User: The target is chorismate mutase from an Alphaproteobacteria bacterium, possibly just one domain of it. Its sequence is MKILAPYRKRIDTLDREIIDLLRKRYDIIDEVSAIKEKENIAPVLQDRVDEVRENAANYAHDLGLDSDFIRSLWAQIIAHSCETEENFIQKARK

The starting binder is a 125-residue nanobody: QVQLQESGGGLVQAGGSLRLSCAASGRTDSIYYMGWFRQAPGKEREFVAAINWSGGSTKYVDSVKGRFTISRDNSKNTVYLEMNSLKPEDTAVYYCGAISFDTTRVGRQYTYAYWGQGTQVTVSS

The two are predicted to dock like this:
């Protein structure tokens, strides 16, 4: 539908930018995993997990976004990150 | 927006039984799994049991299999933990949690986005 095409293009651009930022976030997780392995730090620090999730929800609220939606989204992002850290550190310590 | 309230904790003799409840309110249509964790003094919070909200499939930690049963009543937005053959080792604060996305990692604390305030279970010898 031609009337929506310019809006779909704008959304596509933003989606790529979001994914680029996720890539950068995972690069940091990879760096942190290496540090945790070297320093014998636990792969998951639950107090930080809770802080990151709630900070995202609170910032979403400040922006007028659905804070429960963003809390859920960040819970999923964090879970994947924790799994990545656990897998890296587990394999390195075998 | 999802609120969880545990109830049913208390003091019980070893070998006894107790039923915990966790009532969910607010945006409950976003719940995929409900779970129970417990935390004894000086220890990390450990997984106890989880249930799929829609399908009813369950998972338990090995130390409670055959003694504990998790169930749900979706009409009341409530999950139960029926605890039988209680041991002093079961003494802990029991927390109800909710997962807001589809996952296989239901036994991991970091997967849960919502938590209740906890209810104390004390098993005396």
């Amino acid at each position: 539908m031609k009337i929506l095409a310019p809006y779909r293009k704008r959304i596509d651009t933003l989606d790529r930018e979001i994914i680029d930022l996720l890539r950068k976030r995972y690069d940091i997780i990879d760096e942190v995993s290496a540090i945790k392995e070297k320093e014998n730090i636990a792969p998951v620090l639950q107090d930080r997990v809770d802080e990151v999730r709630e900070n995202a929800a609170n910032y979403a609220h400040d922006l007028g976004l659905d804070s429960d939606f963003i809390r859920s989204l960040w819970a999923q992002i964090i879970a994947h990150s924790c799994e990545t850290e656990e897998n890296f550190i587990q394999k390195a310590r075998k | 927006q999802v609120q969880l309230q545990e109830s049913g904790g208390g003091l019980v003799q070893a070998g006894g039984s107790l039923r915990l409840s966790c009532a969910a309110s607010g945006r409950t249509d976003s719940i995929y799994y409900m779970g129970w964790f417990r935390q004894a003094p000086g220890k990390e919070r450990e997984f106890v049991a989880a249930i799929n909200w829609s399908g009813g499939s369950t998972k338990y930690v090995d130390s409670v299999k055959g003694r504990f049963t998790i169930s749900r009543d979706n009409s009341k937005n409530t999950v139960y933990l029926e605890m039988n053959s209680l041991k002093p080792e079961d003494t802990a604060v029991y927390y109800c949690g909710a997962i807001s996305f589809d996952t296989t990692r239901v036994g991991r604390q970091y997967t849960y986005a919502y938590w209740g305030q906890g209810t104390q279970v004390t098993v005396s010898s």

Where is the site?

Reply: It is mostly helical, taking in target residues from Q46 to E54 and from D68 to E86, plus loop residues V44 and D66. Many are acidic. The nanobody approaches mainly through its CDR3 loop. Numbering is sequential along each chain, with no antibody scheme. All structures and binding effects here are a model's predictions, not measurements.

User: The starting design is the current lead. Its A113, in CDR3, makes a backbone hydrogen bond to target R53. Does A113W improve binding?

Reply: No, predicted binding is worse, and the variant has no reliable placement. A backbone bond needs no large side chain, and tryptophan may crowd it.

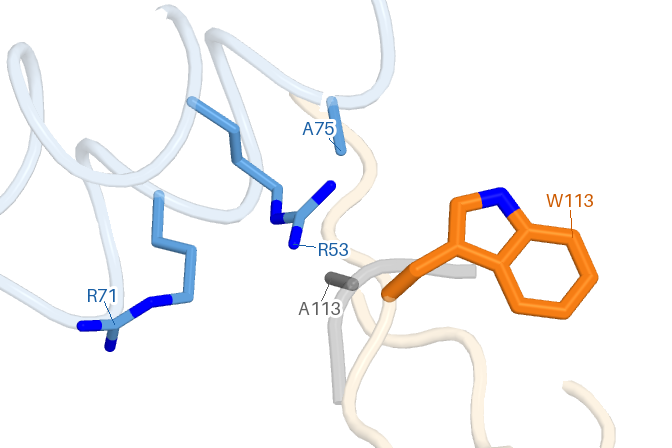
A113W overlaid on the earlier pose near target R53, R71 and A75, with the old side chain gray, the new one orange and target residues blue. The close-ups each come from a single predicted structure, whose polar contacts are dashed; the discussion ignores those that don't recur across predictions.

User: Binder F101 rests against target A75 and Q76. How would F101Y change the interaction?

Reply: It is predicted to weaken it, leaving the binding mode uncertain. The added hydroxyl may fit poorly where a plain ring meets the helix.

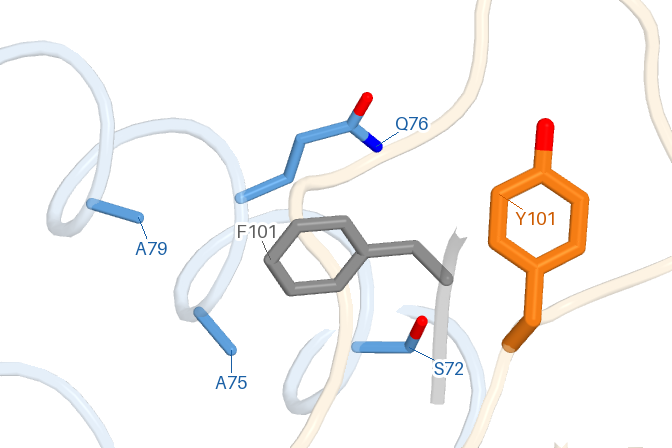
F101Y overlaid on the earlier pose near target A75 and Q76.

User: Binder S100 hydrogen-bonds to target S72 through both side chain and backbone. Does S100T reduce affinity?

Reply: Yes, predicted affinity decreases. Threonine keeps the hydroxyl and adds a methyl, but no dependable complex emerges to explain the loss.

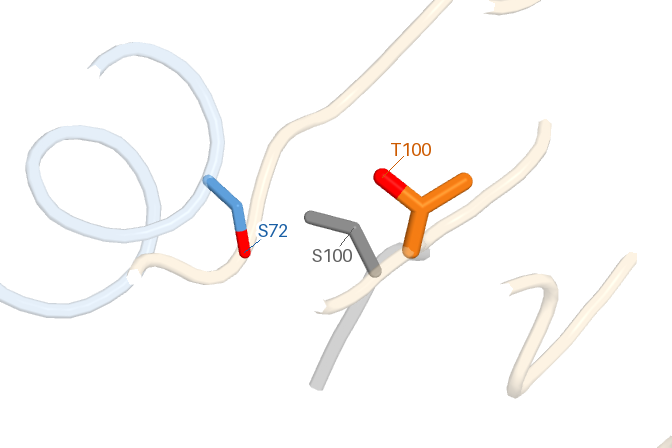
S100T overlaid on the earlier pose beside target S72.

User: Binder Q109 lies against target Q46. Describe the effect of Q109Y.

Reply: Predicted affinity falls. The model cannot place this variant with confidence, so the cause is unclear.

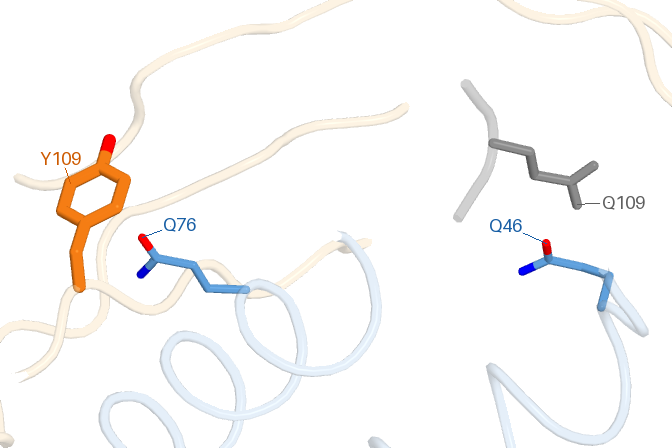
Q109Y overlaid on the earlier pose near target Q46 and Q76.

User: Binder R108 forms a salt bridge with target E86. Does R108L bind more tightly or more loosely?

Reply: More loosely, by prediction, with no settled position. Leucine cannot pair with a carboxylate, so losing the charge is the likely cost.

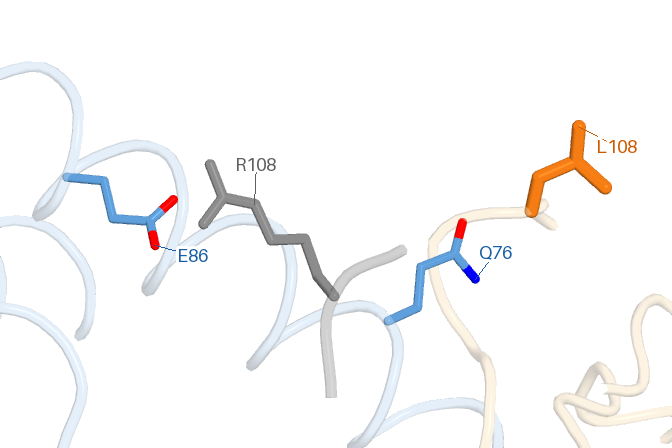
R108L overlaid on the earlier pose near target Q76 and E86.

User: Binder R105 touches target E83 and forms a salt bridge with it, while S100 meets S72 and Q109 meets Q46. Does S100T+R105N+Q109Y bind better?

Reply: Yes, predicted binding goes up, and this becomes the current lead. T100 keeps a side-chain hydrogen bond to S72, and N105 hydrogen-bonds to E83. Y109 lies against Q46 and D50 and hydrogen-bonds to D50. The binder's framework joins in too, with E44 touching Q46 and the R45 backbone bonding to it.

The broader interface may explain the gain. Yet S100T and Q109Y each lose alone, and R105N is untested alone, so the credit belongs to the combination.

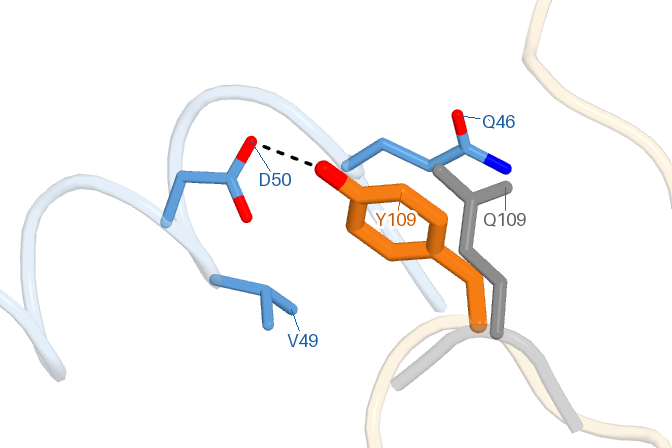
Q109Y beside target Q46, V49 and D50.

User: Binder A113 still bonds to target R53 through its backbone. How would A113Y affect the interaction?

Reply: It is expected to weaken it greatly, and no trustworthy pose remains. As with tryptophan, a large ring probably lacks room here.

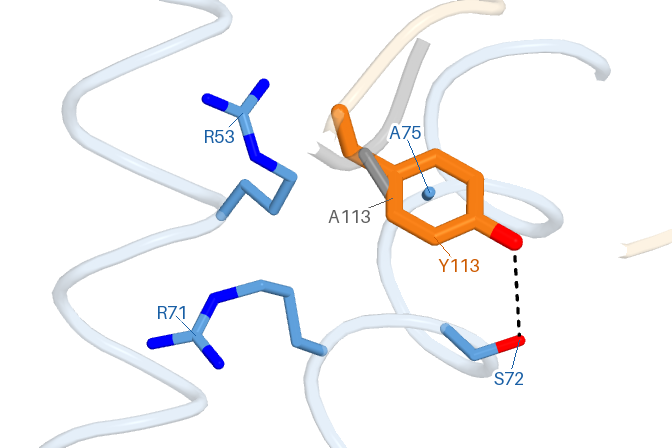
A113Y among target R53, R71, S72 and A75.

User: Binder Y109 touches target Q46 and hydrogen-bonds to D50. Does Y109E reduce affinity?

Reply: Yes, modelled affinity decreases. Glutamate still touches Q46 but puts a negative charge close to D50, and the framework contacts with Q46 disappear. Repulsion probably adds to the cost of losing the ring and its hydrogen bond.

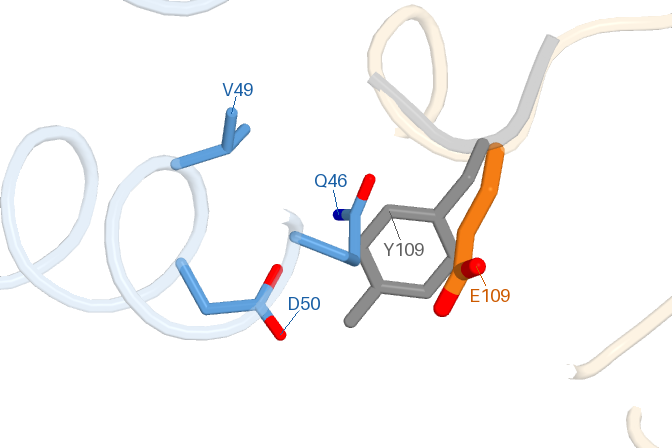
Y109E near target Q46, V49 and D50.

User: Describe the effect of Y109K on that same tyrosine by target Q46 and D50.

Reply: Predicted affinity falls sharply, with no clear binding mode. Lysine could in principle pair with D50, but both charges do worse than tyrosine, suggesting that shape and hydrogen bonding matter more here.

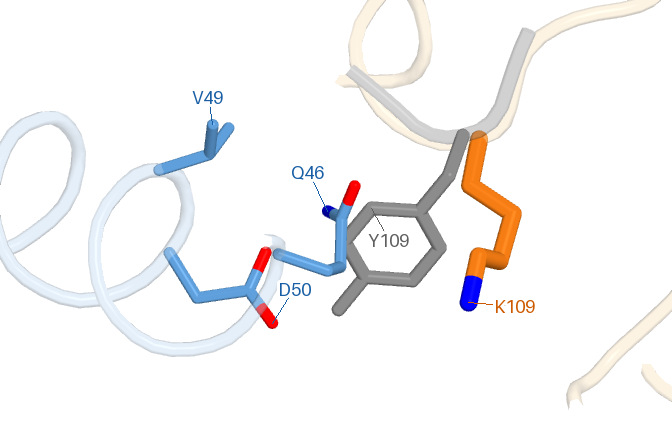
Y109K near target Q46, V49 and D50.

User: Binder R108 still pairs with target E86. Is R108K tighter or looser than the current lead?

Reply: Tighter, the model predicts, so it becomes the current lead. K108 keeps the salt bridge, and binder Y112 gains a backbone hydrogen bond to target R53. Together with the leucine result, this suggests the positive charge matters, while the slimmer lysine may let the loop settle better.

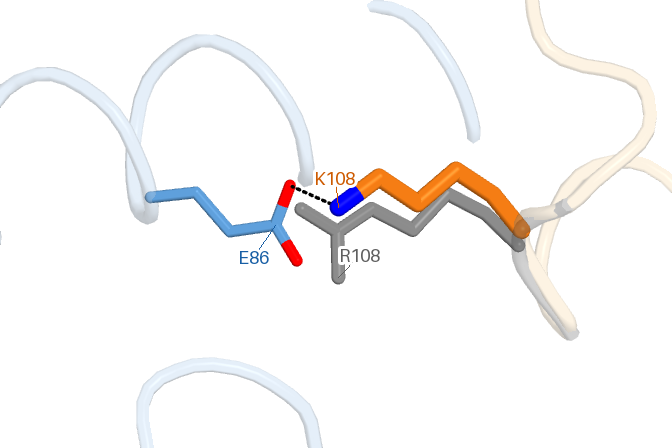
R108K beside target E86.

User: Binder Y112 now has that backbone bond to target R53. Does Y112S improve binding?

Reply: No, predicted binding is far worse, and the placement becomes unreliable. Serine has the same backbone, so that contact alone doesn't explain it. The ring may support the shape of CDR3.

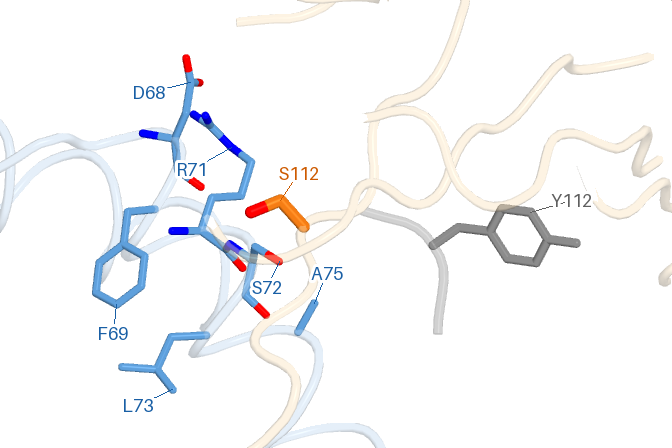
Y112S overlaid on the earlier pose near target R71, S72 and A75.

User: Binder Y32, in CDR1, has no consistent target contact. Y109 touches target Q46, V49 and D50, bonding to D50, while A113 bonds to R53 and touches R71. How would Y32K+Y109L+A113Q change the interaction?

Reply: It would weaken it greatly, according to the prediction, with no convincing complex. Removing a ring at 109 and adding bulk at 113 are both plausible causes, but this variant cannot separate the three changes.

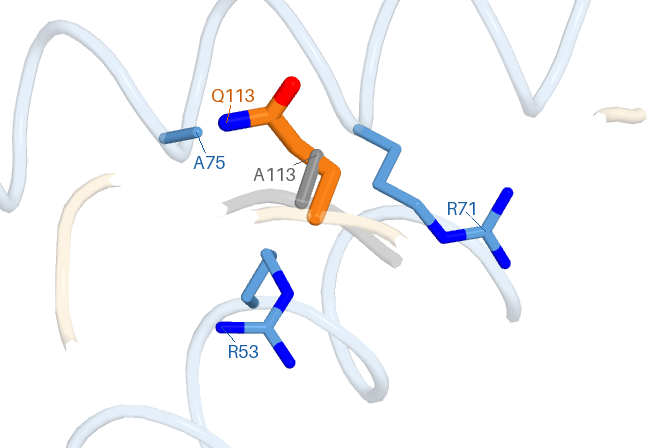
A113Q near target R53, R71 and A75.

User: With K108 in place, binder Y109 spans target Q46, V49 and D50. Does Y109E reduce affinity in this setting?

Reply: Yes, predicted affinity drops steeply. E109 touches only Q46. The framework contacts with Q46 vanish, as does the bond from binder Y112 to target R53, so the tyrosine may position the surrounding interface.

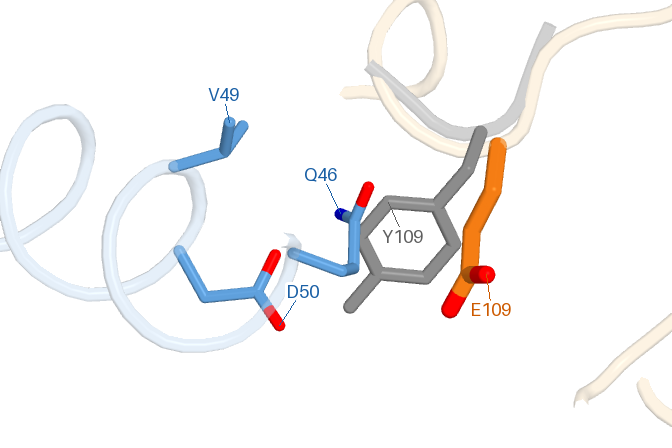
Y109E beside target Q46, V49 and D50.

User: Describe the effect of Y109L alone at that Q46, V49 and D50 patch of the target.

Reply: Predicted affinity falls a long way. Leucine keeps only the Q46 contact, and the same framework and Y112 contacts are lost. Since it is uncharged, repulsion cannot be the whole story at 109. Tyrosine's reach and hydroxyl seem to count.

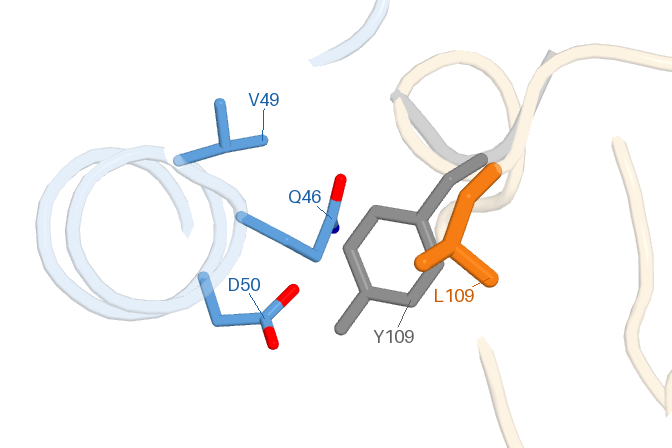
Y109L beside target Q46, V49 and D50.

User: Binder G55, in CDR2, makes no lasting target contact, T111 grazes target A75 and A79, and Y114 hydrogen-bonds to D68 and rests on R71. Is G55D+T111V+Y114F tighter or looser?

Reply: Neither; it is predicted to bind about as well, and the current lead stays. D55 makes no regular contact, and V111 grazes the same alanines. F114 touches D68 and R71 but lacks the hydrogen bond. Binder Q1 and V2 gain contacts with D68, while R27 stops resting against it and Y112 loses its bond to R53. Gains and losses may cancel.

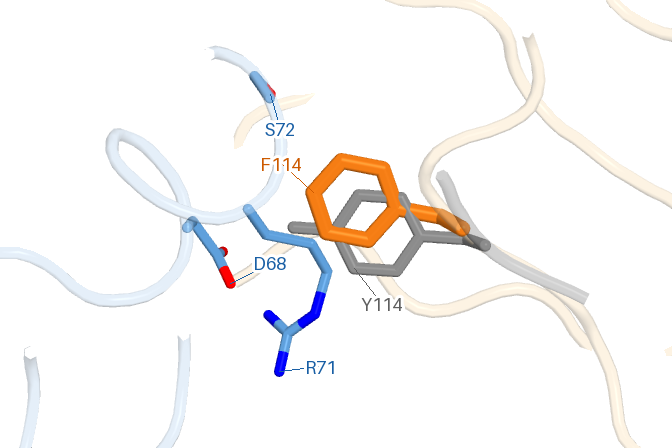
Y114F near target D68, R71 and S72.

User: Binder F101 lies on target A75 and Q76, N105 bonds to E83, and Y109 covers Q46, V49 and D50. Does F101L+N105D+Y109K bind better?

Reply: No, computed binding is much worse, with no dependable pose. Two rings are removed, and aspartate could repel E83. Y109K alone is already damaging in an earlier design, so the other two changes cannot be judged.

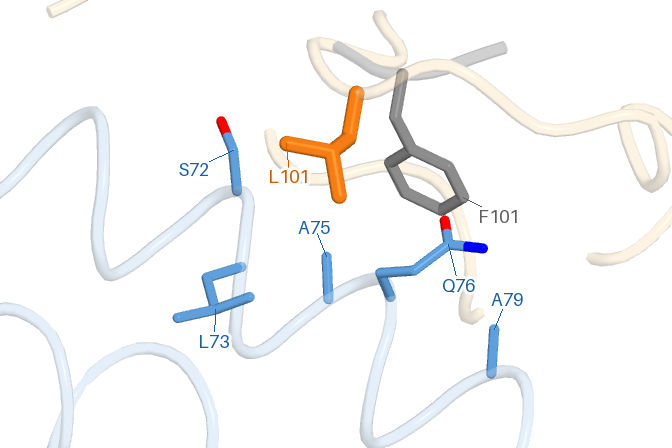
F101L near target A75, Q76 and A79.

User: Binder T111 only brushes target A75 and A79. How would T111V alone change the interaction?

Reply: It is predicted to strengthen it, and this becomes the current lead. Valine brushes the same residues, so the contacts don't explain the gain. Replacing a hydroxyl with a methyl may suit the two nonpolar alanines, a benefit that G55D or Y114F could mask in the earlier combination.

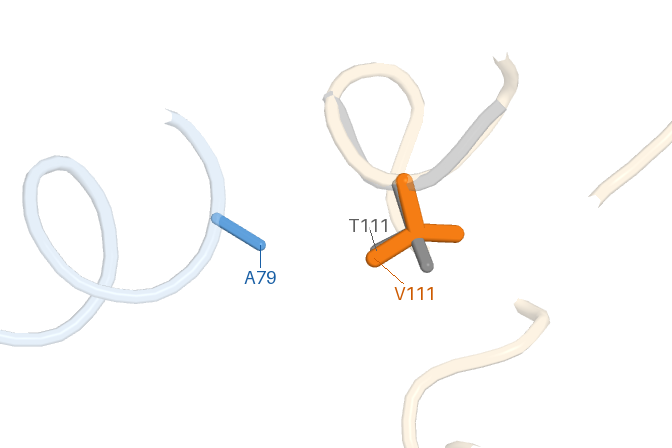
T111V beside target A79.

User: Binder T104, in CDR3, has no persistent target contact. Does T104K reduce affinity?

Reply: Yes, predicted affinity decreases greatly, and the model loses confidence in the placement. There is no direct contact to explain this, though lysine might disturb the loop's conformation.

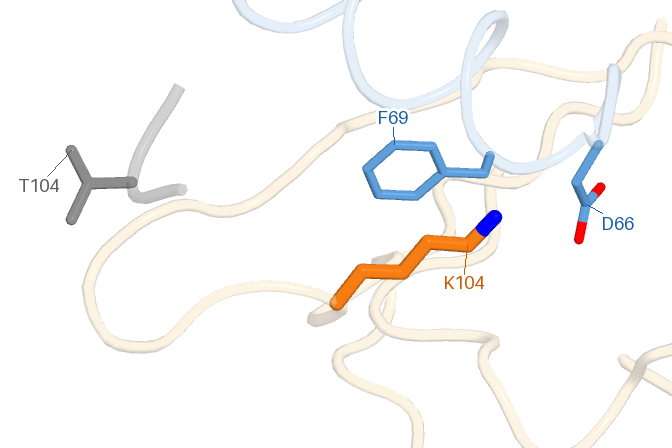
T104K overlaid on the earlier pose near target D66 and F69.

User: Which design is best overall?

Reply: The one carrying S100T+R105N+R108K+Q109Y+T111V. It is predicted to bind far better than the start, with moderate confidence in its interface. Its sequence is QVQLQESGGGLVQAGGSLRLSCAASGRTDSIYYMGWFRQAPGKEREFVAAINWSGGSTKYVDSVKGRFTISRDNSKNTVYLEMNSLKPEDTAVYYCGAITFDTTNVGKYYVYAYWGQGTQVTVSS

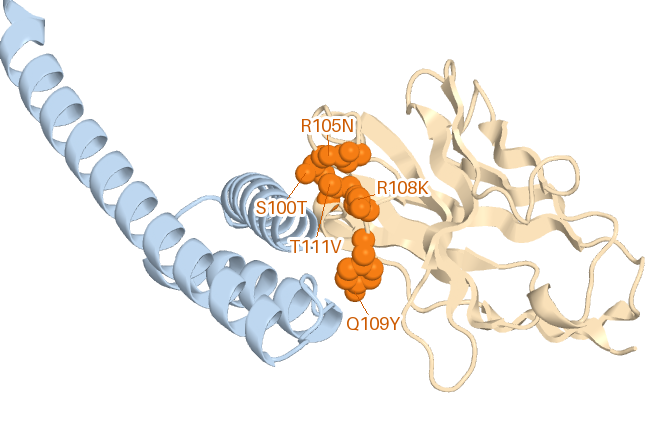
The final complex, with the target pale blue, the binder pale orange and the changed side chains as orange spheres.

User: What does this target want from a binder?

Reply: The predictions favor a CDR3 that lays aromatic rings along the helices and offers partners to their acidic residues. Binder 109 prefers tyrosine, covering target Q46, V49 and D50, once T100 and N105 accompany it to bond with S72 and E83. Position 108 favors a positive charge facing E86, with lysine ahead of arginine. Phenylalanine at 101 suits A75 and Q76, and valine at 111 suits the neighboring alanines. Tyrosine at 112 and a small residue at 113 appear to support the backbone bonds to R53.

Binder Y110, never varied, spreads from target V44 and V49 to the stretch from A79 to E86. Binder Q1, R27 and Y114 gather around D68, while framework E44 and R45 meet Q46.

The predictions argue against large rings at 113, tyrosine at 101, serine at 112, leucine at 108, and glutamate, lysine or leucine at 109. They also disfavor adding positive charge simply because the site is acidic, as lysine at 104 and 109 shows.